Varying an antibody Fv against YacB

The surface this antibody Fv covers on YacB, a protein from Gammaproteobacteria, combines helical residues, a stretch of strand and neighboring loops. It presents a mixture of nonpolar, polar and charged side chains.

Target sequence: MMEVFWTMLASQDRKRIREYIAEQNLMAAIELDERIGYSASSLAGQPYKGRNGRVEGTRELVIHPHFVLVYEVDSQWGKVYILRVTAWHQKFRTS

Starting Fv: VH: QVQLQESGPGLVKPSQTLSLTCSFSGFSLSDNDILAGWIRQPSGKGLEWLAYILSDDYKYYNPSLKSRLTISKDTSKNQVSLKITSVTAADTAVYFCARYTLKALDYWGQGTLVTVSS VL: DIQMTQSTSSLSASVGDRVTITCRASQRVIFFFAWYQQKPGKAVKLLIYSEDTLQSGVPSRFSGSGSGTDYTLTISSLQQEDFATYFCQQESFSTSTFGQGTKLEIK

Structure prediction before any mutation:
């Protein structure tokens, strides 16, 4: 069982996504946020189920048709770092 | 050669369960980037999305139909299935399966007609 | 849910014409929009994804544009094989919806 850590950037991504979706549909925002949290937690037992990421040294887990978790595995210390929660769609880049 | 082929019953009686299967070739459903979905089209009408299933079996359903829908997959057979319970004449349609990449529904089957009739 | 409206259900045109098909969303579309082509007896074909990105193998006479609530598909010089029905699609986080379609017919 690995320990899962959220970086500041990934936590900010998660908050921004929740707030942006809630503008259209609060229940959808809650459902996505729960999916994000559950998917990240699942990496504790299955740290390698995501594919090799687009950035060297990272992995990606598809959690939604439009979103992936970007993470890194530190097997020496038994840790998984959630680096980003990113949308596939290039124009979905809220600040 | 990516190919998708729907298989269905053709005719189903009202109140029964409609079962559909989609067989995939040219790629594997075990690929983490591949999702599968079902879409239907009543005669002379538009397309209606029914469900998606993700590589880890997480599912999204059309909320207006969610109580009657079940999507599942069998990765060993490279197949995705859909069940619709308690069918009525409103469920008569051509049913399509499709492959979803993170971009869009890039490959569709040719569809299979299902008629709900007494 | 976001409703997609294609205000024109049928459109007549001639080979060589410039054709524009429109789609309007009931709310702002925030991350996914695509166009599809359907011909009778054939598998549905993806044309445009991410509002304006052309799918591999689709002729360059097809283009997409738009943002927010208003989207267009343009065929710059209509060919015989382009007579078909065209659907727009959006995906919000929990749902996917299609427009009702625009049938493009030979005049």
């Amino acid at each position: 069982m690995m320990e899962v850590f959220w970086t500041m950037l990934a936590s900010q991504d998660r908050k921004r996504i929740r707030e942006y979706i809630a503008e259209q549909n609060l229940m959808a925002a809650i459902e996505l946020d729960e999916r994000i949290g559950y998917s990240a937690s699942s990496l504790a037992g299955q740290p390698y189920k995501g594919r090799n990421g687009r950035v060297e040294g990272t992995r990606e887990l598809v959690i939604h048709p439009h979103f992936v978790l970007v993470y890194e595995v530190d097997s020496q210390w038994g840790k998984v770092y959630i680096l980003r929660v990113t949308a596939w769609h290039q124009k979905f880049r809220t600040s | 050669q990516v190919q998708l082929q729907e298989s269905g019953p053709g005719l189903v009686k009202p109140s029964q369960t409609l079962s559909l299967t989609c067989s995939f070739s040219g790629f594997s459903l075990s690929d983490n980037d591949i999702l599968a979905g079902w879409i239907r089209q009543p005669s002379g009408k538009g397309l209606e999305w029914l469900a998606y299933i993700l590589s880890d079996d997480y599912k999204y359903y059309n909320p207006s139909l969610k109580s009657r829908l079940t999507i599942s997959k069998d990765t060993s057979k490279n197949q995705v299935s859909l069940k619709i319970t308690s069918v009525t004449a409103a469920d008569t349609a051509v049913y399509f399966c499709a492959r979803y990449t993170l971009k869009a529904l890039d490959y569709w089957g040719q569809g299979t007609l299902v008629t709900v009739s007494s | 849910d976001i409703q997609m409206t294609q205000s024109t259900s049928s459109l007549s045109a001639s080979v060589g014409d410039r054709v524009t098909i429109t789609c309007r969303a009931s709310q702002r579309v925030i991350f996914f929009f695509a166009w599809y082509q359907q011909k009778p007896g054939k598998a549905v074909k993806l044309l445009i994804y991410s509002e304006d990105t052309l799918q591999s193998g689709v002729p360059s006479r097809f283009s997409g544009s738009g943002s927010g609530t208003d989207y267009t598909l343009t065929i710059s010089s209509l060919q015989q094989e382009d007579f078909a029905t065209y659907f727009c699609q959006q995906e919000s986080f929990s749902t996917s919806t299609f427009g009702q379609g625009t049938k493009l017919e030979i005049k």

All structures here, and all verdicts on whether an edit strengthens, weakens or preserves binding, are computed rather than measured. Antibody residues are marked heavy or light and numbered sequentially along each chain; all others belong to YacB. Each mutant is made from, and compared with, the current lead, the best design so far.

1. The first mutant changes light Glu91 to Lys in CDR-L3. The starting Fv has no reliable placement on YacB, so the glutamate's contacts are unknown. Modeling suggests that the binder loses affinity with this edit. The mutant cannot be placed reliably either, so no contact explains the cost of reversing the charge. The starting Fv remains the current lead.

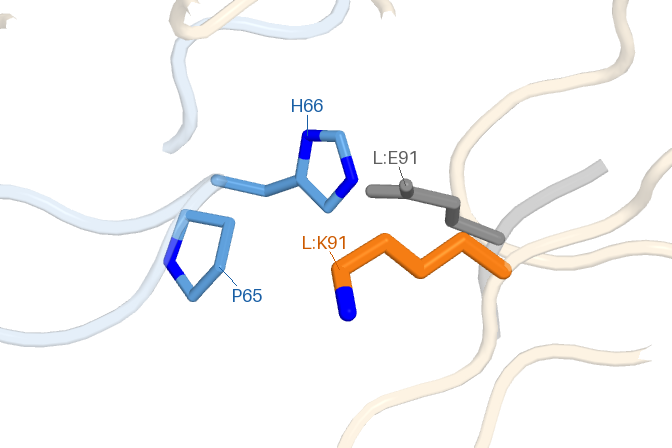
Light Glu91 to Lys near Pro65 and His66, with the old side chain gray, the new one orange and target residues blue. Only one of the repeated predictions is pictured each time, with dashes for its possible hydrogen bonds; the text follows the consensus of the predictions, so the two can differ.

2. Changing heavy Asp56 to Glu lengthens an acidic side chain in CDR-H2 whose partners are likewise unknown. The Glu form is predicted to grip the target less tightly. Its position on YacB stays uncertain, leaving the loss unexplained, and Asp is kept.

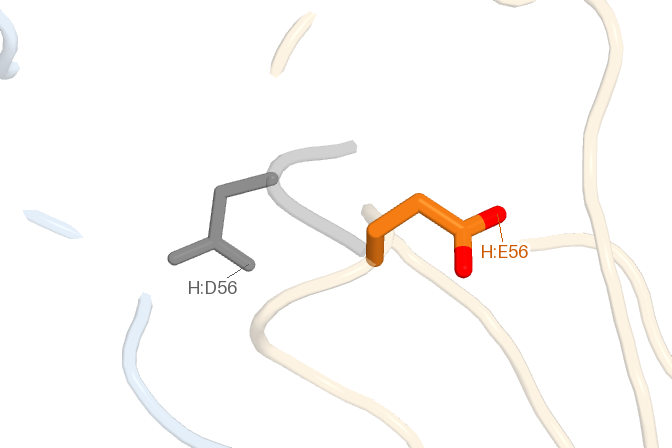
Heavy Asp56 to Glu, with the old binder laid onto the new pose and no target residue near enough to draw.

3. Next comes light Val29 to Asn in CDR-L1, where the valine has no assignable contacts. Here's the deal with this mutant: it is predicted to bind better. The Fv now settles into a credible pose, with the asparagine against Gln24. A side chain capable of hydrogen bonding probably suits this polar spot on the helix better than valine does. The mutant becomes the current lead.

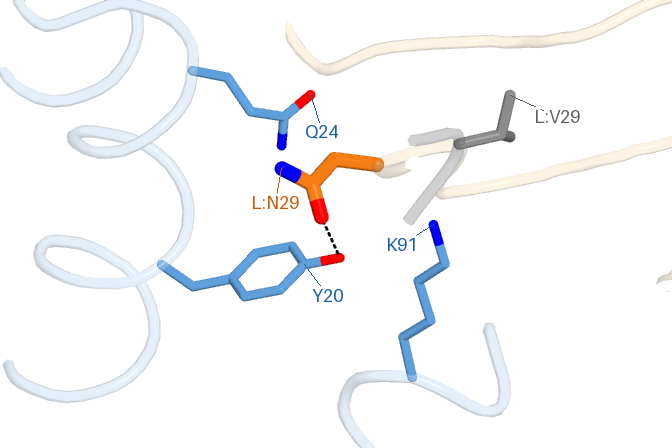
Light Val29 to Asn, with target Tyr20, Gln24 and Lys91.

4. Changing heavy Tyr52 to Phe removes the hydroxyl from a CDR-H2 ring that rests on Pro65. Modeling suggests that affinity falls. The complex also loses its well-defined arrangement, which hints that the hydroxyl helps support the site, although no specific contact shows how. Tyr stays.

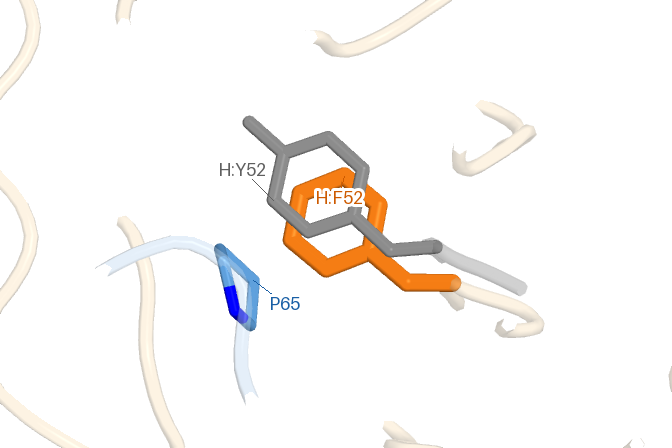
Heavy Tyr52 to Phe, beside target Pro65.

5. Light Phe32 to Asn replaces a CDR-L1 ring lying against His66 and His89. The Asn form is expected to hold the target about as tightly. It touches both histidines too, and heavy Lys103 gains contact with Trp88. An aromatic ring seems unnecessary beside these fairly polar partners, but without a gain the edit is set aside.

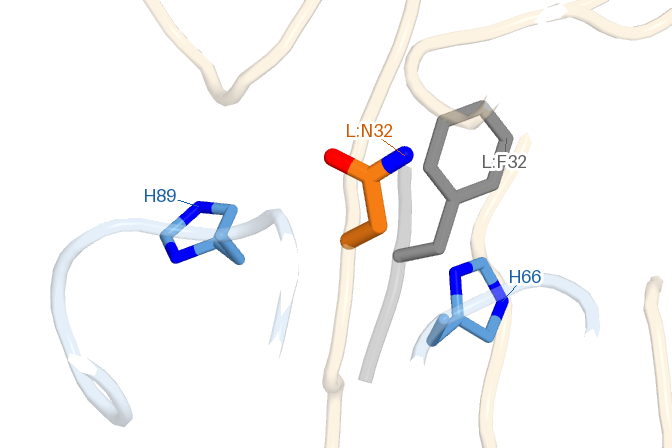
Light Phe32 to Asn, with target His66 and His89.

6. Heavy Leu102 to Met alters a CDR-H3 residue nestled against Val62, Val68 and Trp88. The verdict on this mutant: predicted binding is about the same. Methionine keeps those partners and also reaches Pro65. Its flexible chain apparently does much the same nonpolar job as leucine, and the current lead is unchanged.

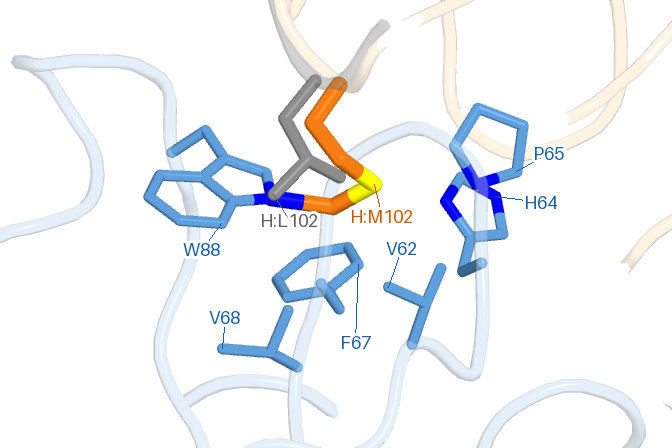
Heavy Leu102 to Met, among target residues including Val62, Pro65, Val68 and Trp88.

7. Light Phe93 to Asn replaces a CDR-L3 residue that contacts Ile21, Ala28, Leu32, His64 and Phe67, and whose backbone hydrogen bonds to His64. Modeling suggests that the binder loses affinity. No dependable pose remains, so the new contacts are unknown, but a strongly polar amide is probably a poor match for this largely hydrophobic patch. Phe is retained.

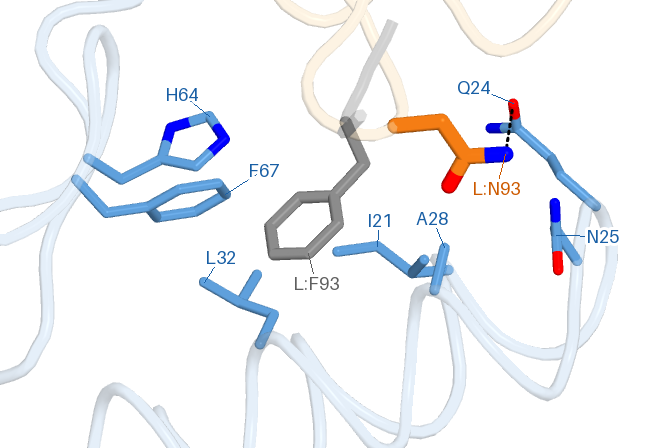
Light Phe93 to Asn, with target residues including Ile21, Ala28, Leu32, His64 and Phe67.

8. Heavy Tyr60 to Leu changes a CDR-H2 residue that hydrogen bonds to the backbone of Ile63 and leans on His64 and Pro65. The Leu form is predicted to grip the target more tightly. Leucine touches only Pro65. Elsewhere, the backbone of heavy Leu102 gains a hydrogen bond to Trp88, while heavy Asn32 loses its hold on Glu60, Leu61 and Val62. These contacts do not readily explain the gain; perhaps a smaller aliphatic side chain fits this loop more easily than a ring. The edit joins light Asn29 in the current lead.

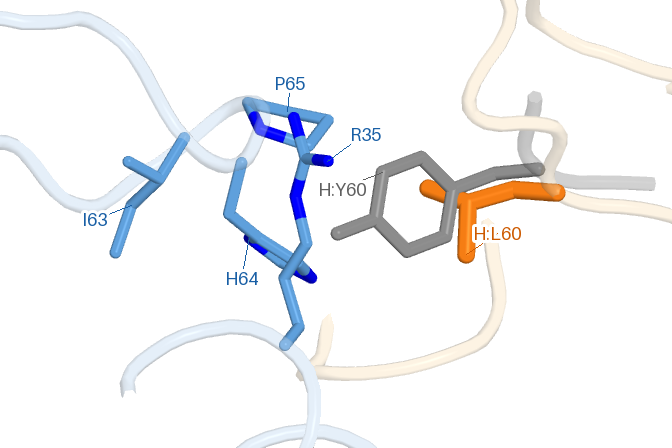
Heavy Tyr60 to Leu, with target Arg35, Ile63, His64 and Pro65.

9. Heavy Leu60 to Phe puts a ring where the leucine meets Pro65. Here's how this mutant fares: it is computed to bind worse. Phenylalanine contacts His64 instead, heavy Leu54 loses its own contact with His64, and heavy Tyr100 gains a hydrogen bond to His66. The ring may crowd its neighbor, consistent with leucine also outranking tyrosine. Leu stays.

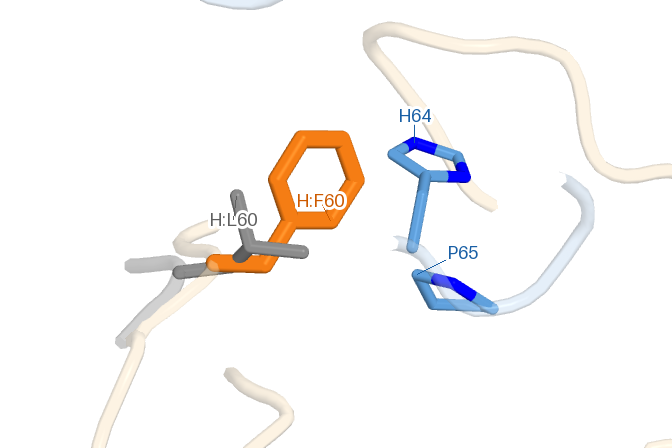
Heavy Leu60 to Phe, beside target His64 and Pro65.

10. Light Ser50 to Gln lengthens a CDR-L2 side chain that hydrogen bonds to His89. Modeling suggests that the binder roughly retains its affinity. Glutamine bonds to the backbone of Trp88 instead, which looks like an even trade of polar contacts along the same target loop. The current lead keeps Ser.

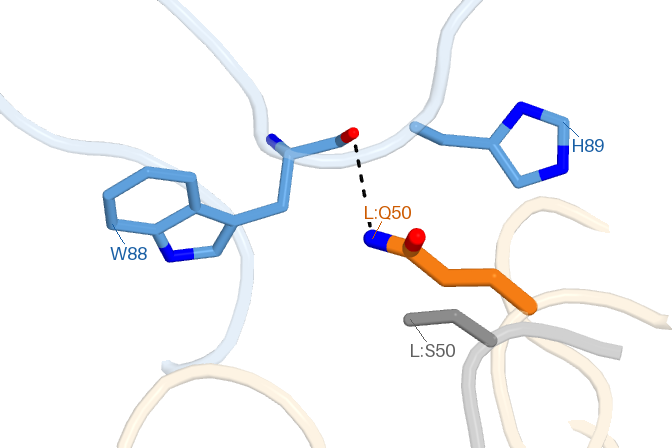
Light Ser50 to Gln, with target Trp88 and His89.

11. Heavy Ala104 to Gly removes a methyl group from a CDR-H3 residue that has no consistent contact with YacB. The Gly form is predicted to grip the target far more tightly. Glycine itself only grazes His89, but the surrounding interface rearranges. Heavy Asn32 now meets Val62, heavy Leu35 meets Trp88, and heavy Leu60 meets His64. Meanwhile, light Phe32 leaves His66, and the hydrogen bonds from light Ser50 to His89 and from the heavy Leu102 backbone to Trp88 disappear. The benefit is probably indirect: glycine's small size and backbone freedom may let the heavy loops seat better. This mutant becomes the current lead.

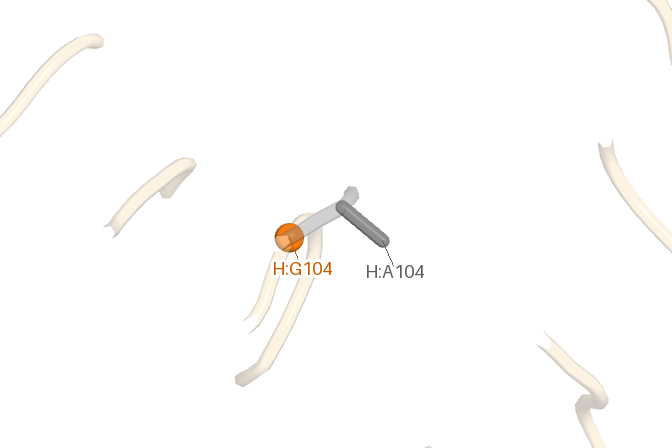
Heavy Ala104 to Gly, with no target residue near enough to draw.

12. Light Asn29 to Tyr replaces a residue that, in the current lead, rests on Gln24 and hydrogen bonds to both Tyr20 and Gln24. The story with this mutant: it is expected to bind about the same. The new ring lies against Tyr20 and Gln24 and finds a hydrogen bond with Glu23. Tyrosine seems to satisfy this polar site in a different way, and Asn is kept.

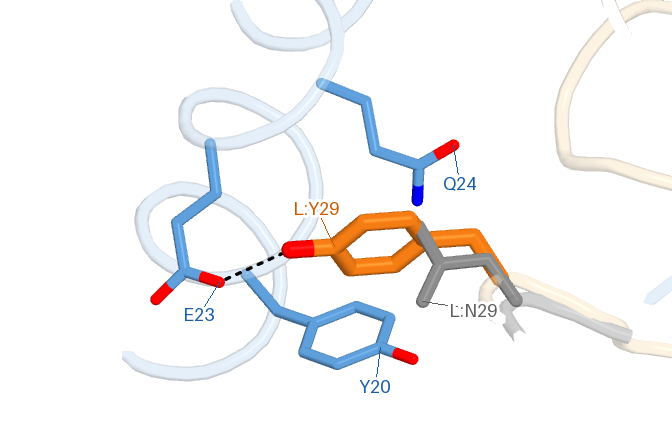
Light Asn29 to Tyr, with target Tyr20, Glu23 and Gln24.

13. Heavy Leu60 to Arg places a long, positive side chain where leucine contacts His64 and Pro65. Modeling suggests a large loss of affinity. Arginine forms a salt bridge with Glu31, and the Fv shifts on the target. Heavy Asn32 loses its packing and hydrogen bond with Val62, and heavy Leu35 parts from Trp88. Heavy Tyr52 picks up Pro65, and heavy Leu102 picks up His66 and Val68. The new contacts, salt bridge included, apparently cannot repay the disturbed fit, so Leu remains.

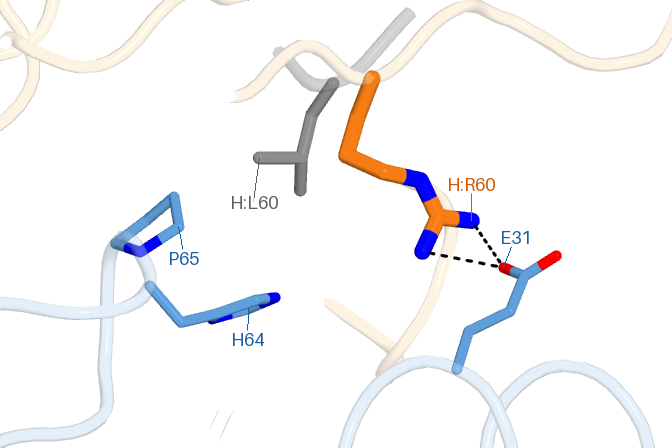
Heavy Leu60 to Arg, with target Glu31, His64 and Pro65.

14. Light Asn29 to Asp swaps the amide that bonds to Tyr20 and Gln24 for a similarly sized carboxylate. The Asp form is predicted to hold on about as tightly. It keeps hydrogen bonds to both residues, though it no longer packs against Gln24, and light Glu91 loses contact with His66. Hydrogen bonding seems to matter more here than charge. The current lead stands.

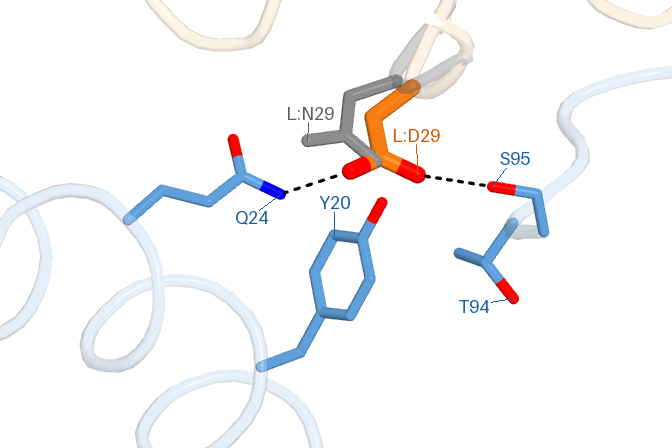
Light Asn29 to Asp, with target Tyr20, Gln24, Thr94 and Ser95.

15. Light Phe93 to Thr puts a small, branched side chain in place of the ring that contacts Ile21, Ala28, Leu32, His64 and Phe67. Here's the deal with this mutant: computed binding is about the same. Threonine retains only the Ile21 contact and the backbone hydrogen bond to His64, and heavy Asn32 stops packing against Val62. Its methyl group may suit the patch where asparagine's amide does not, although the two are tested in different leads. Phe is kept.

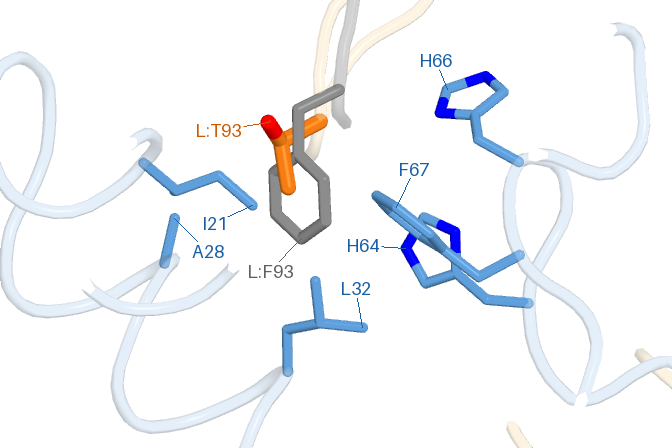
Light Phe93 to Thr, with target residues including Ile21, Leu32, His64 and Phe67.

16. Heavy Leu102 to Glu brings a negative charge to a position that now rests on Trp88 and bonds through its backbone to His89. Modeling suggests that affinity is about unchanged. Glutamate preserves both interactions and adds a salt bridge with Arg51, while heavy Leu60 loses contact with His64. The cost of partly removing a charge from water may cancel the bridge's benefit. The edit is not carried forward.

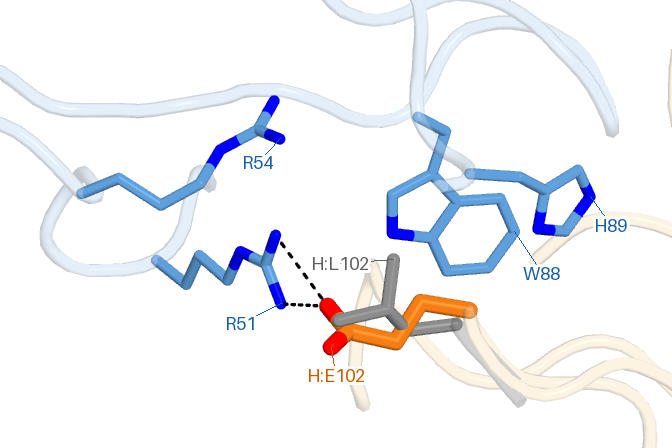
Heavy Leu102 to Glu, with target Arg51, Arg54, Trp88 and His89.

The best design overall is mutant 11, which combines light Val29 to Asn, heavy Tyr60 to Leu and heavy Ala104 to Gly. It is predicted to bind far better than the starting Fv, and its interface is modeled with confidence.

Final Fv: VH: QVQLQESGPGLVKPSQTLSLTCSFSGFSLSDNDILAGWIRQPSGKGLEWLAYILSDDYKLYNPSLKSRLTISKDTSKNQVSLKITSVTAADTAVYFCARYTLKGLDYWGQGTLVTVSS VL: DIQMTQSTSSLSASVGDRVTITCRASQRNIFFFAWYQQKPGKAVKLLIYSEDTLQSGVPSRFSGSGSGTDYTLTISSLQQEDFATYFCQQESFSTSTFGQGTKLEIK

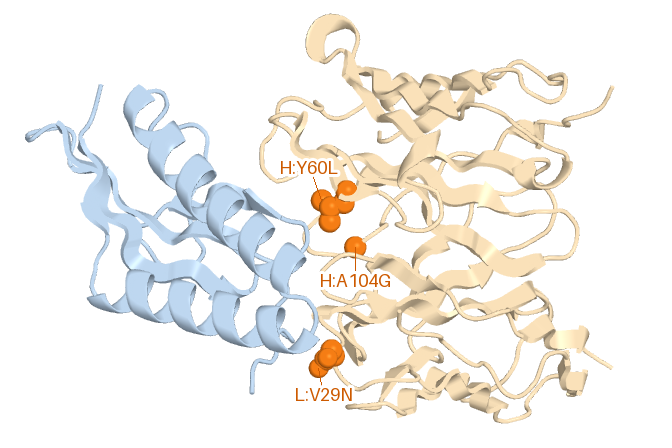
The whole final complex, with YacB pale blue, the Fv pale orange and the side chains that differ from the start as orange spheres.

In this model, the interface centers on the YacB segments His64 to Phe67 and Trp88 to His89. Heavy Leu35, Leu54, Leu60, Tyr100 and Leu102 cover them, together with light Phe31, Phe32 and Phe93, while the backbones of light Ser92 and Phe93 hydrogen bond to target His66 and His64, respectively. Acidic residues meet the surrounding positive charges: heavy Asp31 and Asp33 pair with target Arg51, heavy Asp56 with Arg35, light Glu51 with Arg93, and light Asp52 with Lys91. Most of these positions are not varied, so their importance is inferred from the structure.

The predictions favor glycine at heavy 104, a compact aliphatic side chain at heavy 60, and a hydrogen-bonding one at light 29, where Asn, Asp and Tyr serve about equally. They tolerate Leu, Met or Glu at heavy 102, all of which reach Trp88, as well as Phe or Thr at light 93, Phe or Asn at light 32, and Ser or Gln at light 50. They disfavor rings and especially Arg at heavy 60, Asn at light 93, and removing the hydroxyl of heavy Tyr52. Lys at light 91 and Glu at heavy 56 also rank lower, though without a trustworthy structure to show why. Overall, the predictions favor loops that sit comfortably on YacB over edits that simply add a contact or a salt bridge.